Side-chain edits to a minibinder against a bacterial cyclophilin-like domain

The target, from a bacterial cyclophilin-like domain-containing protein: METNSIRLTVKGGKTFTATLSDNSSAEALKELLSKGDVTVEMEDYGNMEKVGPLPTALPRNDRQTSTGPGDIILYQGKYLVIYYSTNSWNFTRIGKIDNADAAQLKSALGRGDVTVTLSSGR

The starting design, a 77-residue minibinder: DDLFEAENYDLATAKEVLKELRKRSGHYVLFAAESLANGDYSDEIIDEVRSLSEEQRESLVLMYRASLVIKEYEESQ

Modelled complex:
Amino acid sequence: METNSIRLTVKGGKTFTATLSDNSSAEALKELLSKGDVTVEMEDYGNMEKVGPLPTALPRNDRQTSTGPGDIILYQGKYLVIYYSTNSWNFTRIGKIDNADAAQLKSALGRGDVTVTLSSGR
Amino acid sequence: DDLFEAENYDLATAKEVLKELRKRSGHYVLFAAESLANGDYSDEIIDEVRSLSEEQRESLVLMYRASLVIKEYEESQ
């Protein structure tokens, strides 16, 4: 069952699935995960997002992008961003977390730093 | 307010300034401030600074100051 899906597991918490965007950045992330899980140490910014570095740079497809809860973003090719609120900036869209609203995401991700593991959608 | 207006940032103050400003700012503001503090004045970084709102630029200045203090401390270790 190979799809454009990935899993996000919050350390000590829930696992979400996410649907990947149709672009080279999302494909590169999927390829990276085919080689093993990626754990990202993330920090909270602006009470809107969690941000942390990927182990390698991915292709950029930056454009002015409005984000909302569940949006998964690549910033400058290296930083993974998970939104639980709204923002707008020159971003690369990677995907969106399935079936979760802002309250569920904020609760699951917590108020401060968070460790998130990305894995293949199988 | 008193935290941000301190005349001299020691290391602890610089860290607290960044911690508080992260609560108010998108990550790209801090990334730009840290890049500038590390001497990265590439066209991309300059363009990002130019795209900031007035409020975001106010945060950038404070984040830049704090980042310089942290950089200086780290280089002295």

The target site lies mostly on strands, where aromatic Tyr45, Tyr75, Tyr79, Trp89 and Phe91 sit alongside charged Glu43 and Glu49; loops add Gly46 and Arg60. The binder meets it with three helices and adjoining loops. All structures and outcomes here are computed, with no experiment behind them. Each candidate is made from the running best, and its edits carry forward only if it ranks higher.

1. Y28E replaces a helix 2 tyrosine that lies against target Tyr75, Trp89 and Phe91 and hydrogen-bonds to Asn87. The candidate ranks lower. Glutamate keeps the hydrogen bond but leaves Phe91, and its charge is probably unwelcome beside target Glu49.

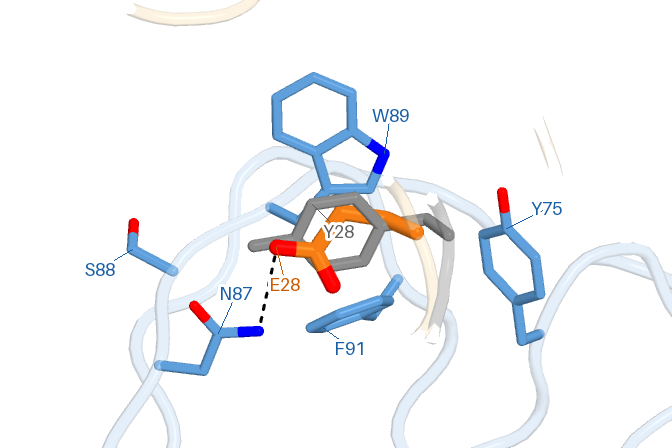
Y28E, with the old side chain gray, the new one orange, and target residues including Tyr75, Trp89 and Phe91 blue. The close-ups each come from a single predicted structure, whose polar contacts are dashed; some don't hold up in repeat predictions, and the text doesn't count them.

2. L52Y changes a loop leucine resting on target Trp89. Predicted affinity falls sharply. The binder can no longer be placed reliably, so crowding by the larger ring is only a guess.

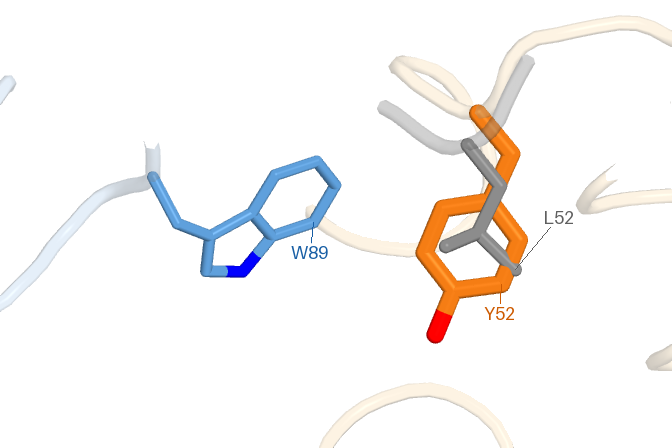
L52Y beside target Trp89.

3. S25V/G26P/Y28M alters a loop serine whose backbone bonds to target Gly46, a glycine grazing target Tyr45, Met48 and Glu49, and the tyrosine facing the Trp89 cluster. Computed binding goes up greatly, making this the running best. Valine keeps the backbone bond, proline meets Met48, and methionine retains the aromatic contacts without bonding to Asn87. Proline may stiffen the loop, but the edits' contributions cannot be separated.

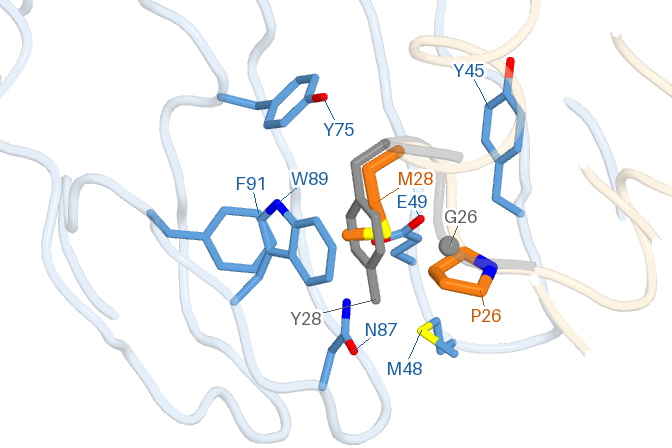
Y28M and G26P near target Met48, Tyr75, Trp89 and Phe91.

4. E44Y removes a helix 3 glutamate that pairs with target Arg60 and lies near Asp62. The candidate ranks far lower. No dependable arrangement emerges, perhaps because the salt bridge is lost or the ring is too bulky.

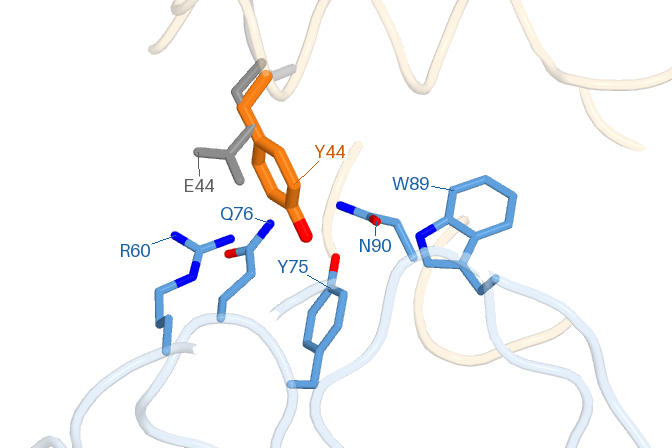
E44Y, overlaid on the earlier pose, near target Arg60 and Trp89.

5. K23S/M28S shortens a helix 1 lysine that skims target Gly46 and Asn47, and the methionine against target Tyr75, Trp89 and Phe91. Predicted affinity falls steeply. The binder's placement becomes uncertain; lost nonpolar contact at position 28 is a plausible cause, though neither edit is tested alone.

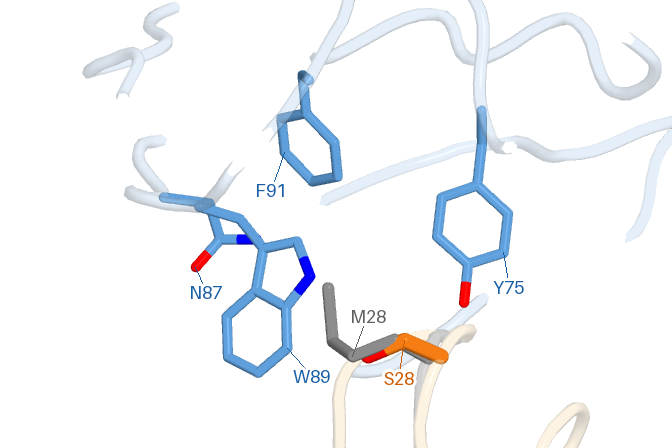
M28S among target Tyr75, Trp89 and Phe91.

6. F31W enlarges the helix 2 phenylalanine lying on target Tyr75 and Tyr79. Computed binding goes down markedly. Tryptophan keeps both partners and adds target Gln76, so the contacts do not explain the loss.

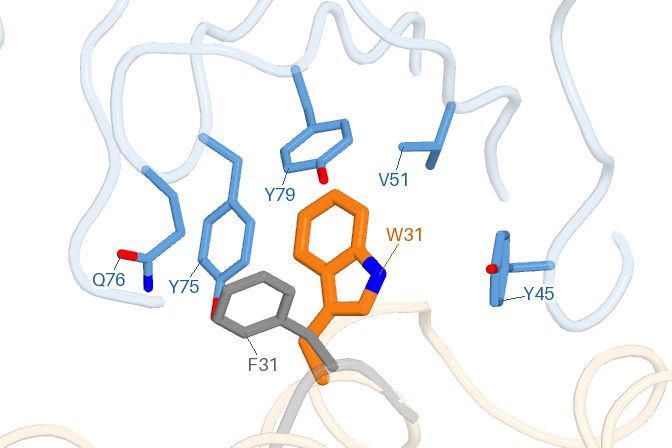
F31W with target Tyr75, Gln76 and Tyr79.

7. F31M exchanges the same ring on target Tyr75 and Tyr79 for a flexible chain. This candidate ranks lower. Methionine reaches both tyrosines, which suggests that phenylalanine's particular size and flat shape matter more than mere contact.

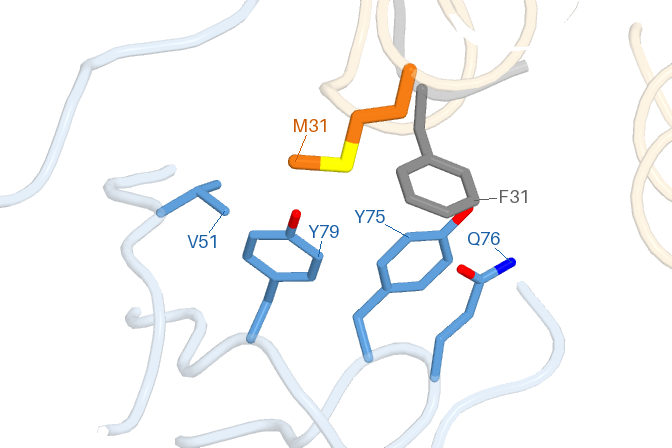
F31M with target Tyr75 and Tyr79.

8. R22Y/E44G replaces the binder's salt-bridge partners for target Glu43 and Arg60; the helix 1 arginine also contacts target Tyr45 and the Gly46 backbone. A large fall in predicted affinity follows. The complex has no trustworthy geometry, possibly because both charge pairs vanish, and glycine may also loosen helix 3.

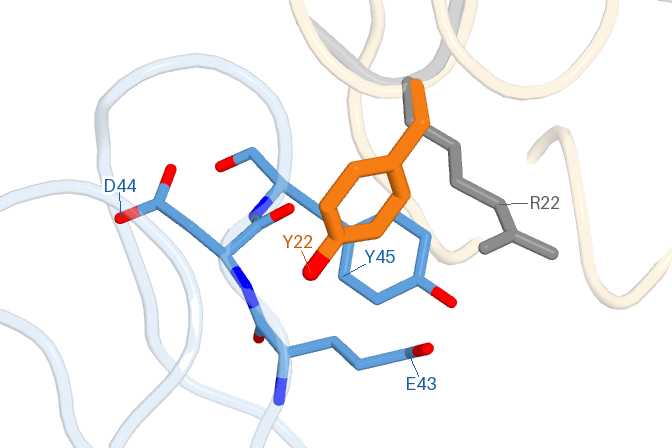
R22Y, overlaid on the earlier pose, near target Glu43 and Tyr45.

9. V25L/H27I/F31N changes the valine bonded to target Gly46, the phenylalanine on target Tyr75 and Tyr79, and a helix 2 histidine. That histidine hydrogen-bonds to target Glu49 amid Tyr45, Val51, Tyr75, Val81 and Phe91. Computed binding goes down. The backbone bonds survive, but isoleucine loses Val81, Phe91 and the side-chain bond, while asparagine bonds to Tyr75 and leaves Tyr79. Reduced packing may outweigh gains elsewhere, including a salt bridge from binder Arg22 to target Asp113.

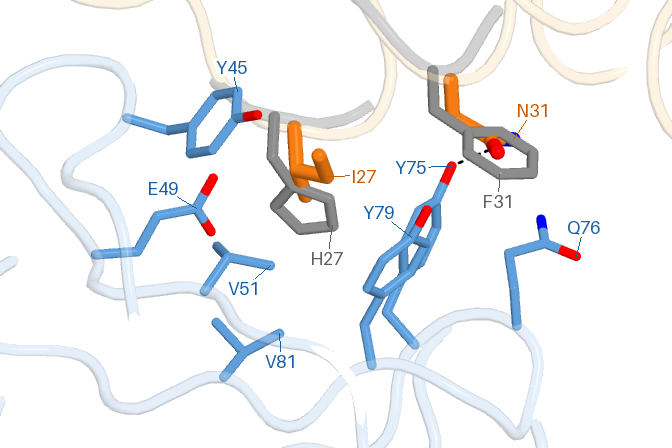
H27I and F31N near target Tyr45, Glu49, Tyr75 and Tyr79.

10. L30E puts a charge where a helix 2 leucine touches target Tyr45. Predicted affinity rises, and the candidate becomes the running best. Glutamate still lies against the tyrosine and adds a hydrogen bond to it, which apparently outweighs the loss of binder Arg22's salt bridge with target Glu43.

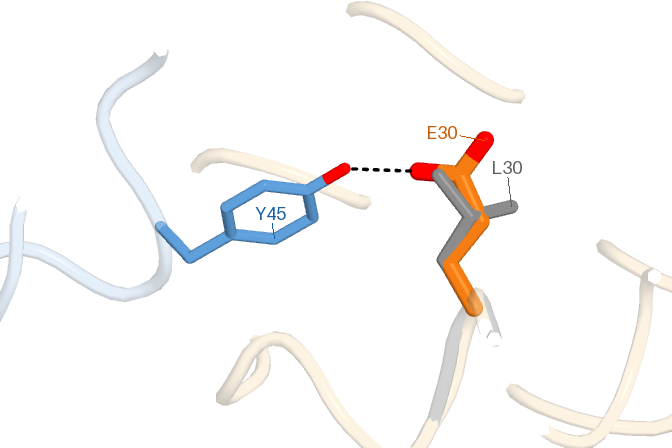
L30E beside target Tyr45.

11. M28N/E48Q edits the methionine in the aromatic cluster and a helix 3 glutamate that bonds to target Tyr75 and Gln76 and leans on Trp89. The pair ranks lower. Asparagine keeps the aromatic contacts and bonds to target Asn87, while glutamine turns toward target Gln64 and Asn90. Binder Glu44 loses its salt bridge, so a disturbed helix 3 may be responsible.

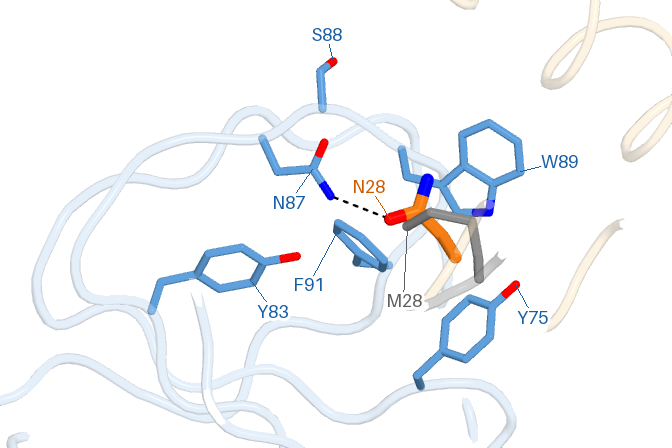
M28N near target Tyr75, Asn87, Trp89 and Phe91.

12. H27F/M28Y replaces the histidine bonded to target Glu49 and the methionine on target Tyr75, Trp89 and Phe91. Computed binding goes up, and both edits join the running best. Phenylalanine keeps the backbone bond to Glu49 and reaches target Tyr79, giving up the side-chain bond, Val81 and Phe91. Tyrosine restores the bond to target Asn87. The two rings plausibly suit this aromatic surface, although neither can take sole credit.

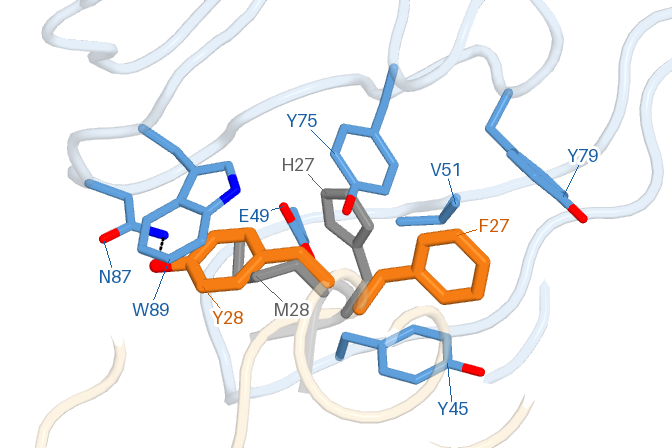
H27F and M28Y with target Tyr45, Tyr75, Tyr79 and Asn87.

13. P26G/F31A trims the proline on target Met48 and the phenylalanine now touching target Tyr75, Gln76 and Tyr79. The result ranks much lower. Both small residues make only glancing contact, and binder Tyr28 loses its hydrogen bond. Lost packing and a looser loop could each contribute.

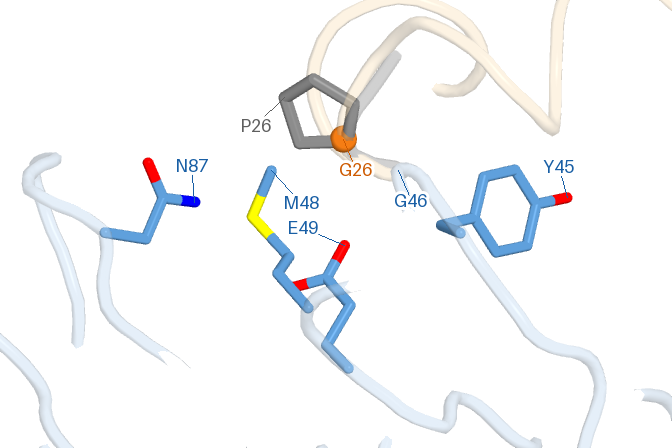
P26G near target Tyr45, Met48 and Glu49.

14. R24M changes a helix 1 arginine that just brushes target Gly46. Predicted affinity is essentially unchanged, so the running best stands. Methionine is equally peripheral, probably leaving little to gain or lose.

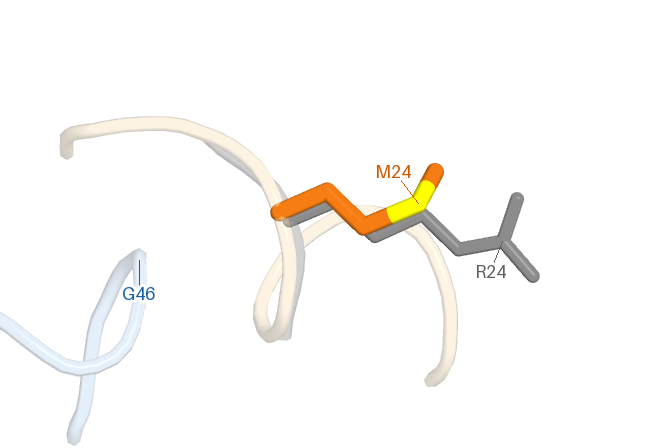
R24M beside target Gly46.

15. Y28N/E30D/F31M alters three helix 2 residues, which face the target's Trp89 cluster, Tyr45, and Tyr75 with Gln76 and Tyr79, respectively. Computed binding goes far down. Asparagine loses target Phe91, aspartate makes no hydrogen bond to Tyr45, and methionine retains only Tyr75. These losses along one helix likely add up.

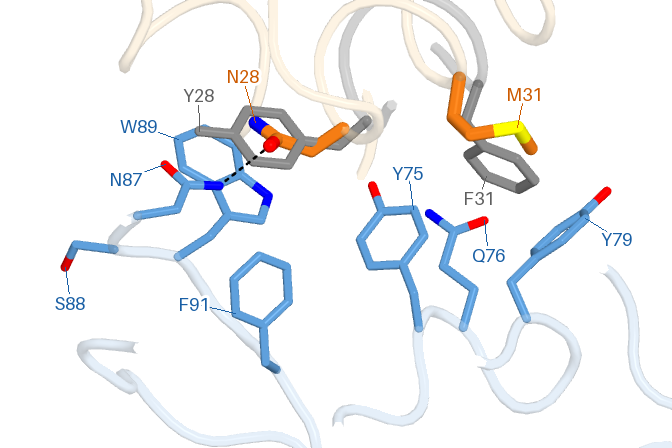
Y28N and F31M with target Tyr75, Tyr79, Trp89 and Phe91.

16. Y28E revisits the tyrosine on target Tyr75, Asn87, Trp89 and Phe91, now with different binder neighbours. Predicted affinity falls again. Glutamate once more misses Phe91 and approaches target Glu49, consistent with charge repulsion in both backgrounds.

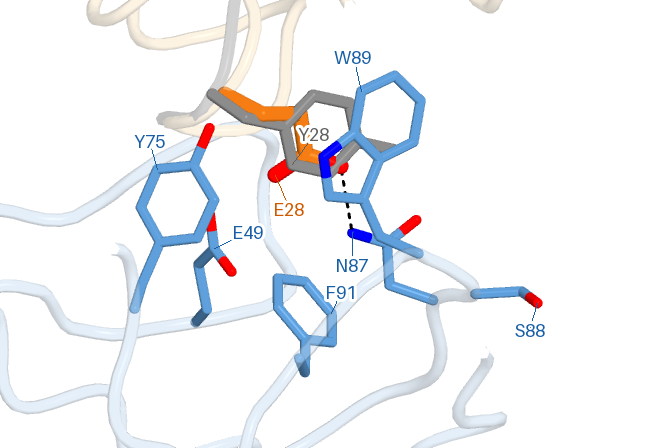
Y28E near target Glu49, Asn87, Trp89 and Phe91.

17. R24K/Y28N/E48Q changes the arginine near target Gly46, the same tyrosine, and the glutamate now bonded to target Tyr75, Gln76 and Trp89. The candidate ranks lower. Lysine stays marginal, asparagine loses target Phe91, and glutamine merely rests on Trp89. Weaker packing and missing hydrogen bonds are possible causes.

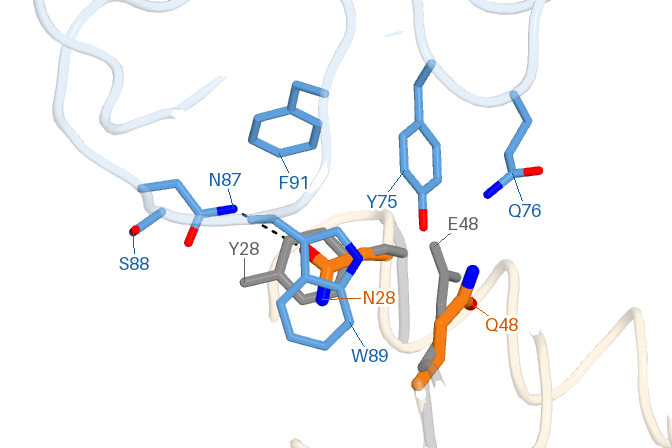
Y28N and E48Q near target Tyr75, Gln76 and Trp89.

18. Y28Q/E30M/E48Q replaces that tyrosine and glutamate, along with the glutamate bonded to target Tyr45. Computed binding holds about level, and the edits are not kept. Binder Gln28 bonds to target Asn87 but misses Phe91, while binder Met30 and Gln48 touch target Tyr45 and Trp89 without hydrogen bonds. The contacts do not explain the tie, which cautions against treating those lost interactions as essential.

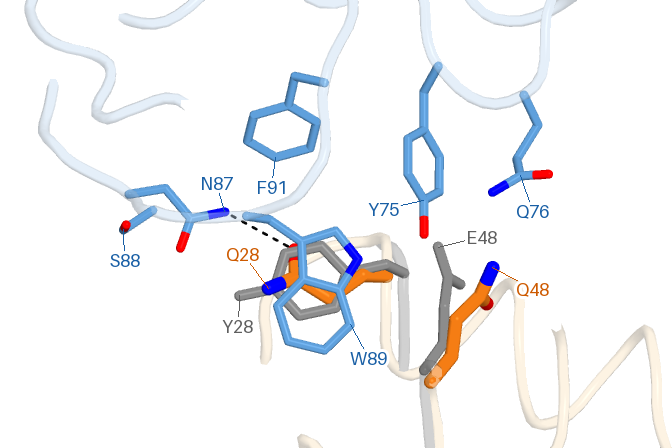
Y28Q and E48Q near target Tyr75, Asn87 and Trp89.

The best design overall is candidate 12, which carries S25V/G26P/H27F/L30E, has a confidently predicted interface and ranks far higher than the start: DDLFEAENYDLATAKEVLKELRKRVPFYVEFAAESLANGDYSDEIIDEVRSLSEEQRESLVLMYRASLVIKEYEESQ

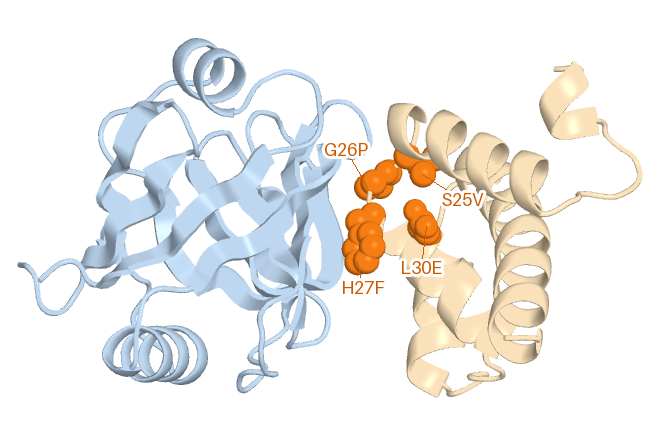
The final complex, with the target pale blue, the binder pale orange, and side chains that differ from the start as orange spheres.

The predictions favor an aromatic face on binder helix 2. Phe27 sits among target Tyr45, Val51, Tyr75 and Tyr79, while binder Tyr28 covers target Tyr75, Trp89 and Phe91 and bonds to Asn87. Methionine and glutamine are tolerated at 28 in certain combinations. At 31, phenylalanine outranks both tryptophan and methionine, and at 30, a glutamate bonded to target Tyr45 outranks leucine.

Around this core, the favored binder has a Val25–Pro26 loop against target Gly46 and Met48, although those edits are supported only as part of a group. Binder Arg22 and Glu44 complement target Glu43 and Arg60, and binder Glu48, Ser51 and Leu52 gather around target Trp89. Position 24 appears permissive. The predictions argue against negative charge at 28, tyrosine at 44 or 52, and combinations that put short side chains at 28 or 31.